# Mutating a minibinder against a Sphingobacterium peptidase-domain protein

The target is a Peptidase S24/S26A/S26B/S26C domain-containing protein from Sphingobacterium.

Target sequence: MAEHSEDNKSRIISNDLYFAEVQRMLDEGKEVRIRIKGGSMRPFIEDGDSVLLQAYRGEPLPLGSNILARHEGKYVFHRYVGRKNAQIVLAGDGNLVLRECINNSDIIAVASVHFPKNSALEINLNHSWARLRGLGWYHIRLLRRIMAKLKRLITA

Starting binder: MIFYDMDGNKLEPGGKYSEFYNLEDYEIKPSGDTVEIDGKTYDVYALKNKKTKIYEVVFALKDV

The predicted pose of the binder on its target:
């Protein structure tokens, strides 16, 4: 979801133009399927997978929800992992350190279904198990950092 | 008519993205917007899946 320099090389359509159209459709009450780019939601949602978005309308947001939001002028698709000073804290599942703080007004949409690219499966992202699995993964990030460091040492 | 996704992948029969394989399963709705990229103009379309009612955003080259 977050854009990197390599994402600019072969794109026909910029992220800003694409998501402006997606947001317009969501504002009209439409459900929109989008493709997820990058590894920020690994291991649960892989690069090239798709998700179904529904507009966020101010409803109570369960912890562990996957949300599309604006952060510092960019679109991000990350997990709601907690609150800090009335702000919503987001974290990409694959990110061991970085987190985003946003306001409720920055939330665009909530993802309801995950469509893995190599499967006919449709995974309900709002199911409590899906949310708890993601939250558990987030909360063991210290162990994940240690294992990632060890992996680099072994393969180096 | 040839549609592209946001990454410039052509949406065609037998392609990598099987959910777009049969465009007859979709209602093709122009959004009214156009975008210019690398000197080419694209029309923006919404594809509505006739069964699921789910929308996707796709792009088609406008006649030059």
């Amino acid at each position: 979801m977050a854009e990197h320099s390599e994402d600019n090389k072969s794109r026909i359509i910029s992220n800003d133009l694409y998501f402006a159209e997606v947001q317009r459709m969501l504002d009209e009450g439409k459900e929109v399927r989008i493709r997820i780019k990058g590894g920020s939601m690994r291991p649960f949602i892989e690069d090239g997978d798709s998700v179904l978005l529904q507009a966020y309308r101010g409803e109570p947001l369960p912890l562990g929800s996957n949300i599309l939001a604006r952060h510092e002028g960019k679109y991000v698709f990350h997990r709601y992992v907690g609150r800090k000073n009335a702000q919503i804290v987001l974290a990409g599942d694959g990110n061991l350190v970085l987190r985003e703080c946003i306001n409720n007004s920055d939330i665009i949409a909530v993802a309801s279904v995950h469509f893995p690219k190599n499967s006919a499966l449709e995974i309900n992202l709002n199911h409590s198990w899906a949310r708890l699995r993601g939250l558990g993964w987030y909360h063991i990030r210290l162990l994940r950092r240690i294992m990632a460091k060890l992996k680099r040492l072994i393969t180096a | 008519m040839i549609f592209y996704d946001m990454d410039g992948n052509k949406l065609e029969p037998g392609g990598k993205y099987s959910e777009f394989y049969n465009l007859e399963d979709y209602e093709i709705k122009p959004s009214g917007d156009t975008v210019e990229i690398d000197g080419k103009t694209y029309d923006v379309y919404a594809l509505k899946n006739k069964k699921t009612k789910i929308y996707e955003v796709v792009f088609a080259l406008k006649d030059v």

All structures and effects on binding here are computational predictions, not measurements.

## Design 1

Q: Suppose D7N, Y17F and Y42Q were introduced into the starting binder. What would happen to its binding?

A: It would probably weaken. The binder's loop residue Asp7 forms salt bridges with target Arg11 and Lys37, which neutral Asn cannot keep. Phe17 loses its loop's contact with target Arg35, Gln42 loses its strand's contact with target Ile12, and the binder shifts. Any of these losses could be responsible.

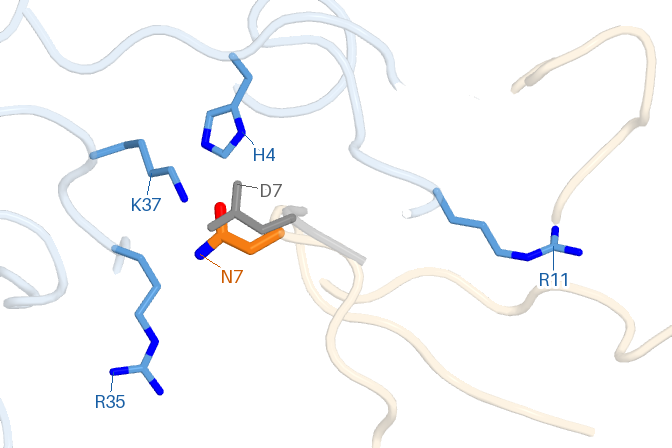
D7N near target Arg11, Arg35 and Lys37, with the old side chain gray, the new one orange and target residues blue. Each close-up shows one of several predicted models, with close polar atoms joined by dashes; the text counts only contacts that most of the models share.

## Design 2

Q: What would you expect M6D and Y55D to do to binding strength, if anything?

A: Probably weaken it greatly, and the binder can no longer be placed reliably. Its Met6 had rested on target Tyr18. Its Tyr55, in strand 4, had covered target Met25 and Lys30 while pairing backbones with Glu31 and Arg33. Short, charged Asp likely suits these largely nonpolar contacts poorly.

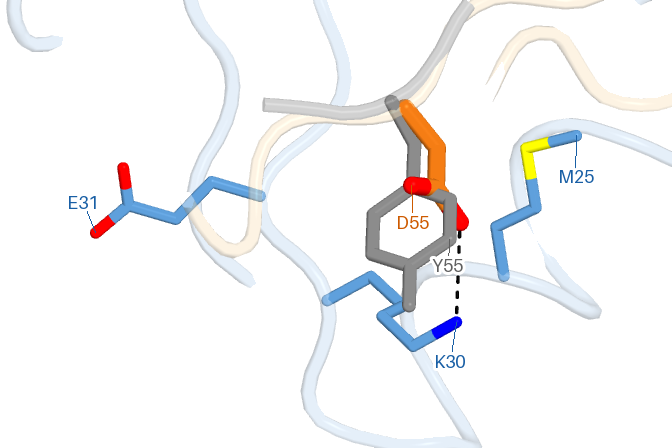
Y55D beside target Met25, Lys30 and Glu31.

## Design 3

Q: Do D5E and D7S leave predicted binding better or worse than in the best design so far?

A: Worse. In the binder's loop, Glu5 preserves the salt bridge to target Arg35, but Ser7 gives up those to Arg11 and Lys37, and the binder moves. The lost charge is a plausible cause.

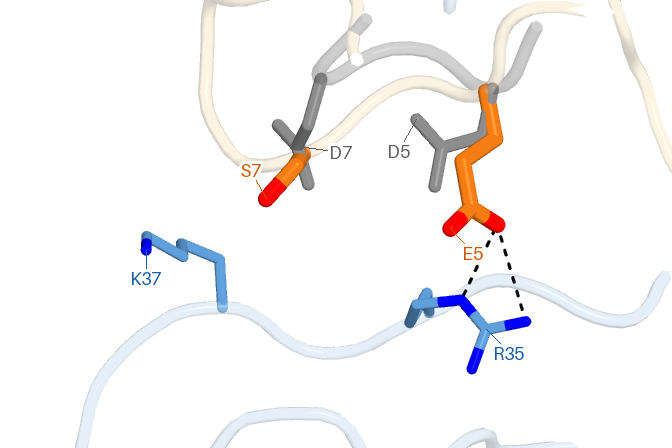
D7S and D5E near target Arg35 and Lys37, with the old binder overlaid on the new placement.

## Design 4

Q: Is the T34S, V44L variant predicted to be a poorer binder than the best design so far?

A: No, a better one, and both mutations carry forward. In binder strand 3, Val44 touched target Glu21, while the longer Leu also reaches Leu17 on the same helix. Ser34, in strand 2, only grazes Leu17, so the added nonpolar contact at position 44 is the likelier explanation.

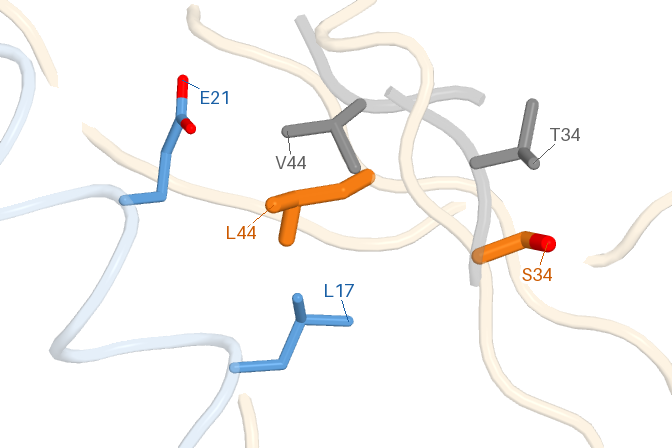
V44L and T34S beside target Leu17 and Glu21.

## Design 5

Q: Suppose D5Q and V57K were introduced. What would happen to binding?

A: It would likely weaken sharply, with no dependable binding arrangement. Binder Asp5 had little contact at this stage, but Val57, in strand 4, nestled against target Tyr18, Glu21 and Val22. A long, charged Lys probably fits this mostly nonpolar patch badly, despite the nearby Glu.

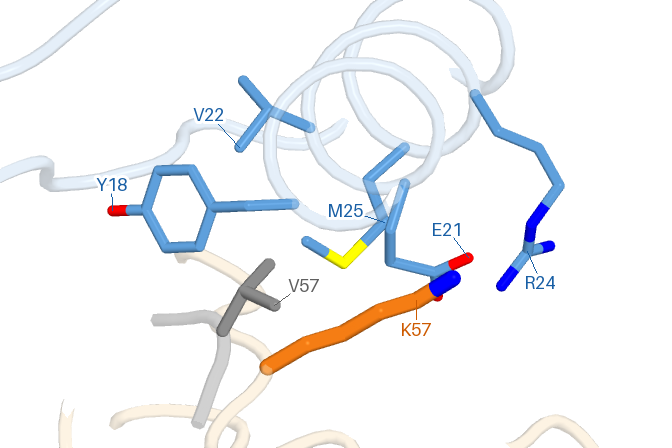
V57K overlaid on the earlier design's placement, near target Tyr18, Glu21, Val22 and Met25.

## Design 6

Q: What would you expect F20W and K40M to do to binding strength, if anything?

A: Probably nothing, and neither is kept. Binder Phe20, in a loop, and Lys40, in strand 3, had no lasting contact with the target. Trp20 merely brushes target Arg35, and Met40 stays uninvolved.

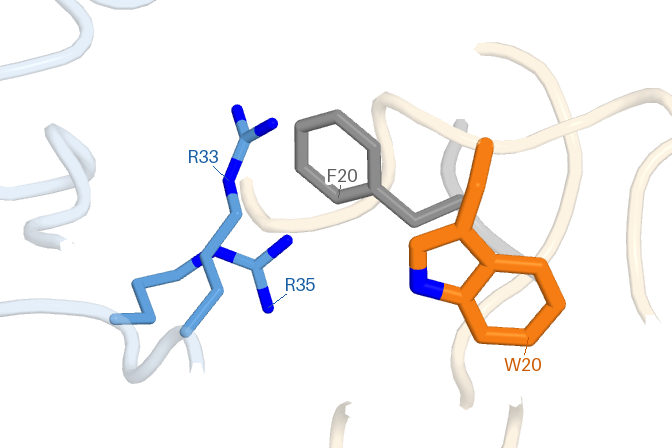
F20W near target Arg33 and Arg35.

## Design 7

Q: Do M6Q, A46S and I54L leave predicted binding better or worse than in the best design so far?

A: Better, and all three carry forward. Binder Gln6 keeps Met's contact with target Tyr18, trades Phe19 for Asn15, and adds a backbone hydrogen bond to Ser14 alongside the one to Ile13. Ser46, in strand 3, sits closer against target Met25, while Leu54, in strand 4, keeps Leu52 but leaves Arg33. Binder Tyr17 also gains a hydrogen bond to target Asp47. The added polar contacts may help, though no mutation is isolated.

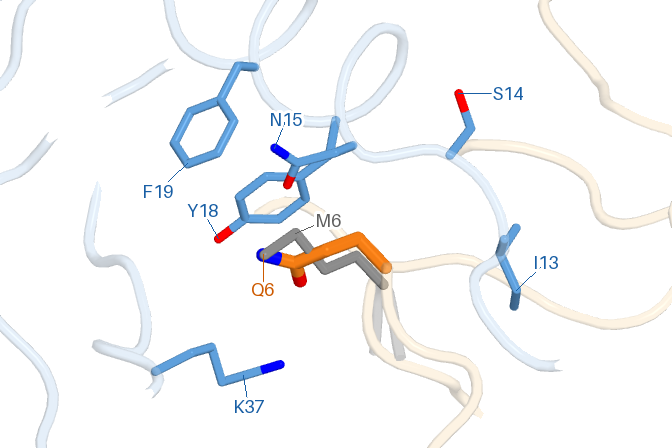
M6Q beside target Ile13, Ser14, Asn15, Tyr18 and Phe19.

## Design 8

Q: Is the Y42L, E56L variant predicted to be a poorer binder than the best design so far?

A: Yes, far poorer, with no credible placement. Binder Tyr42 had leaned on target Ile13, and Glu56, in strand 4, lay against target Arg33. Leu shrinks the first side chain and removes a complementary charge from the second, and either could matter.

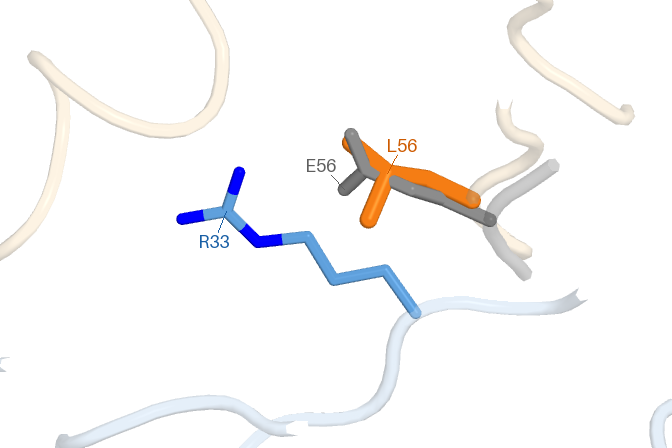
E56L beside target Arg33.

## Design 9

Q: Suppose Q6R, L11H and Y21F were introduced. What would happen to binding?

A: It would probably weaken greatly, leaving the binder's position uncertain. Its loop residues Leu11 and Tyr21 only skimmed target Arg35, whereas Gln6 fitted against Asn15 and Tyr18. Arg6 is the main suspect, bringing bulk and positive charge near target Arg35 and Lys37.

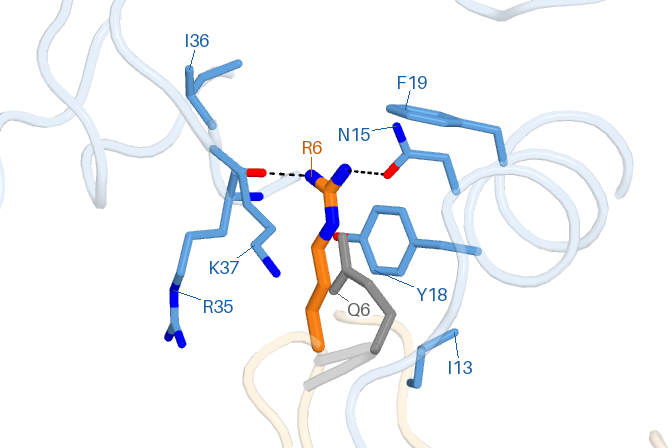
Q6R near target Asn15, Tyr18, Arg35 and Lys37.

## Design 10

Q: What would you expect I37Y, Y55F and V57I to do to binding strength, if anything?

A: Probably weaken it greatly. In binder strand 2, Tyr37 leaves target Ile13 for Arg11 and Ile12, hydrogen-bonding to the Arg11 backbone. Phe55 retains the backbone pairing but loses target Val32, and Ile57 touches the same residues as Val. These modest changes do not explain so large a drop.

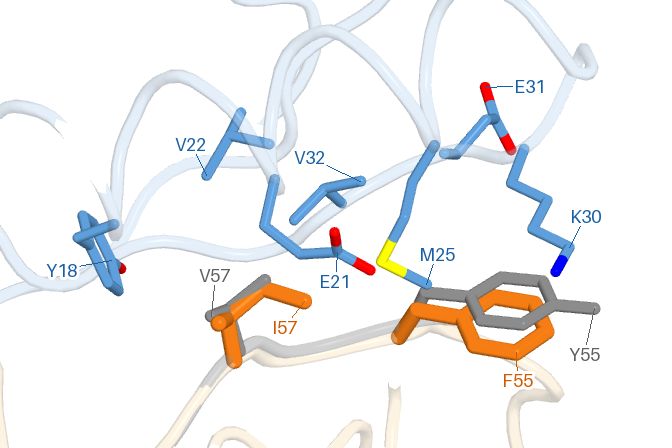
Y55F and V57I near target Tyr18, Val22, Met25, Lys30 and Val32.

## Design 11

Q: Do D7Q and D33R leave predicted binding better or worse than in the best design so far?

A: Worse. Binder Gln7 touches target Lys37 without Asp's salt bridge, and Asp5 switches from Lys37 to Arg35. In another binder loop, Arg33 turns a repulsion with target Glu21 into a salt bridge but approaches the positive Arg24. All three neutral replacements for Asp7 have appeared in poorer designs, suggesting its charge matters.

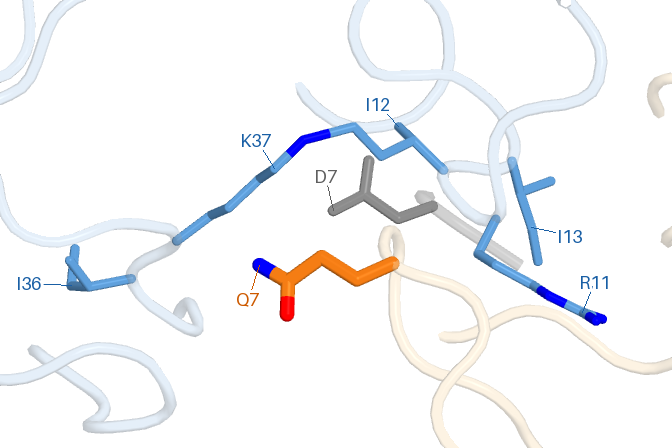
D7Q near target Arg11, Ile13 and Lys37.

## Design 12

Q: Is the Q6L, V57I variant predicted to be a poorer binder than the best design so far?

A: Yes, much poorer. Binder Leu6 keeps target Tyr18 but loses Asn15 and both backbone hydrogen bonds, and binder Asp5 and Tyr17 lose their polar links to target Lys37 and Asp47. Ile57 again keeps Val's contacts, yet it also featured in design 10, so its extra bulk may contribute.

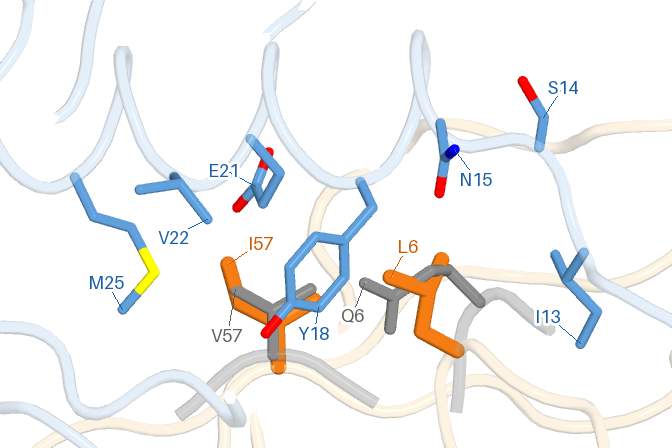
Q6L and V57I beside target Ile13, Ser14, Asn15, Tyr18 and Val22.

## Design 13

Q: Suppose L44Y, E56D and F59L were introduced. What would happen to binding?

A: It would likely weaken sharply, and no trustworthy complex emerges. Binder Leu44 had met target Leu17 and Glu21, where Tyr may be too large. In strand 4, Glu56 had reached target Arg33, and Phe59 had covered Ile13, Ser14 and Tyr18. Their smaller replacements may fall short.

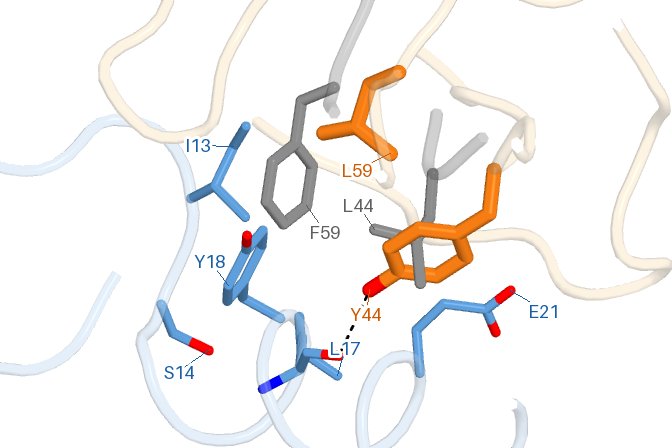
F59L and L44Y beside target Ile13, Ser14, Leu17, Tyr18 and Glu21.

## Design 14

Q: What would you expect G8Y and I37S to do to binding strength, if anything?

A: Probably strengthen it, and both carry forward. The binder's loop residue Gly8 hardly reached target Ile13, but Tyr8 lies against Arg11 and Ser14 and hydrogen-bonds to Ser10, including its backbone. Ser37 gives up Ile13 and just grazes Ser10. The new ring's grip on this helical stretch seems to outweigh that loss.

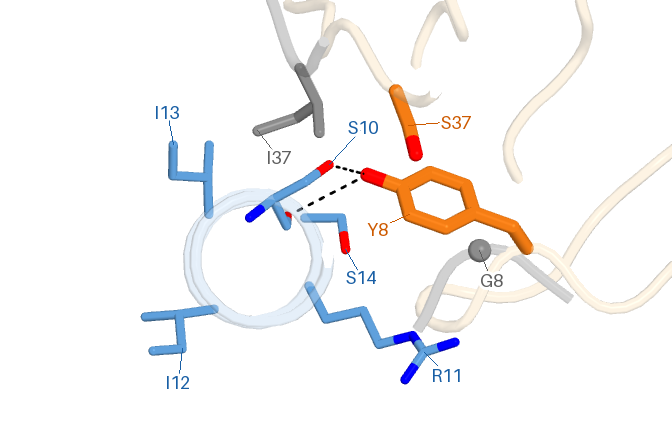
G8Y and I37S beside target Ser10, Arg11, Ile13 and Ser14.

## Design 15

Q: Do L11Y, Y17M and E19D leave predicted binding better or worse than in the best design so far?

A: Worse. Among these binder loop residues, Tyr11 gains closer contact with target Arg35, but the other two disengage. Met17 loses Tyr's contacts with Arg35, Lys37, Asp47 and Gly48 and has no hydroxyl to bond with Asp47. Asp19, apparently too short, loses Glu's salt bridge to Arg35.

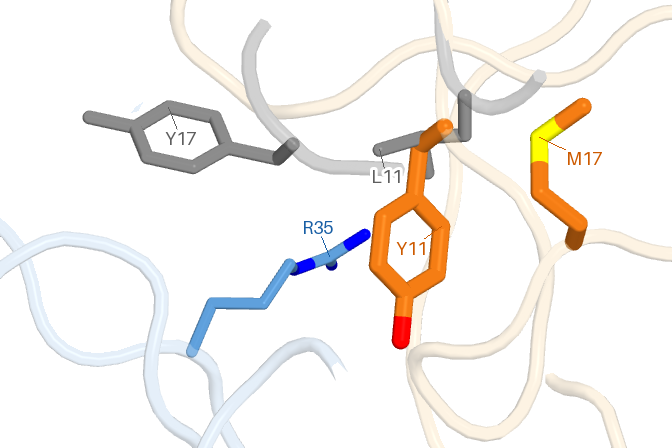
Y17M and L11Y near target Arg35, with the old binder overlaid on the new placement.

## Design 16

Q: Is the S37I, L44V variant predicted to be a poorer binder than the best design so far?

A: Yes, a poorer one. Both mutations restore starting residues. Binder Val44 still touches target Leu17 and Glu21, while Ile37 presses on Ser10, and binder Tyr8 swaps a hydrogen bond to Ser10 for one to Ser14. Ile may crowd Tyr8, or Val may fill its space less well.

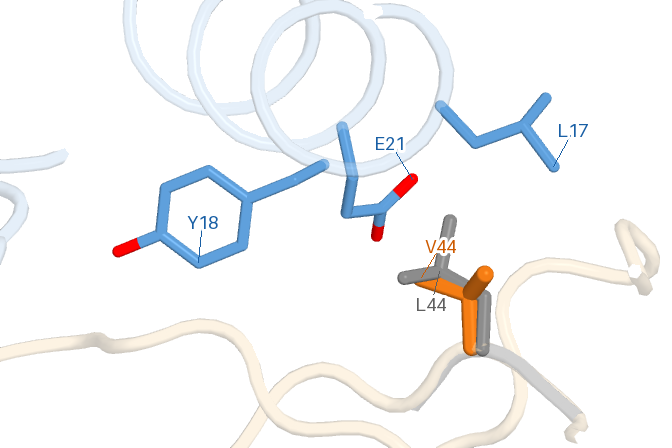
L44V beside target Leu17, Tyr18 and Glu21.

## The best design

Design 14 is the best overall and is predicted to bind far better than the start. It carries M6Q, G8Y, T34S, I37S, V44L, A46S and I54L.

Final binder: MIFYDQDYNKLEPGGKYSEFYNLEDYEIKPSGDSVESDGKTYDLYSLKNKKTKLYEVVFALKDV

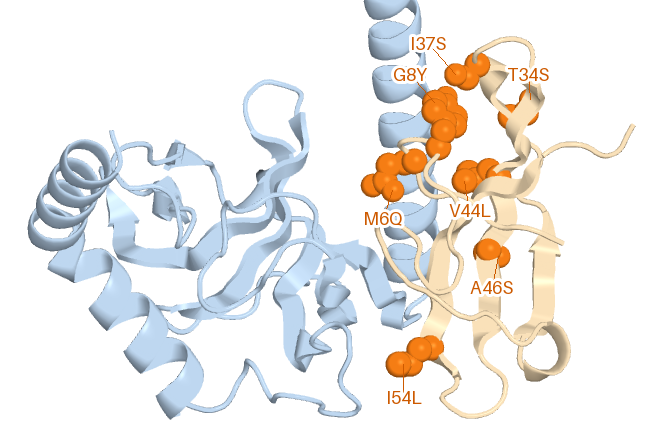
The final complex, with the target pale blue, the binder pale orange and side chains that differ from the start as orange spheres.

## What this target wants

Because mutations came in groups, preferences at single positions are inferences. The predictions favor nonpolar binder side chains of the right size against the target's helical face from Ile13 to Met25: Val35, Leu44, Val57 and Phe59. Binder Tyr55 covers target Met25, Lys30 and Val32 and pairs backbones with the strand at Glu31 and Arg33.

Around this core, they favor binder Gln6 against target Asn15 and Tyr18, Tyr8 bonding to Ser10 with a small Ser37 nearby, and Tyr17 bonding to Asp47. Acidic binder residues suit the target's basic ones, with Asp5 and Asp7 at Lys37 and Glu19 at Arg35.

The predictions argue against neutralizing Asp7, replacing Gln6 with Arg or Leu, or replacing Tyr17 or Glu56. They also disfavor charge at binder positions 55 and 57, and side chains larger than Leu44 or Val57.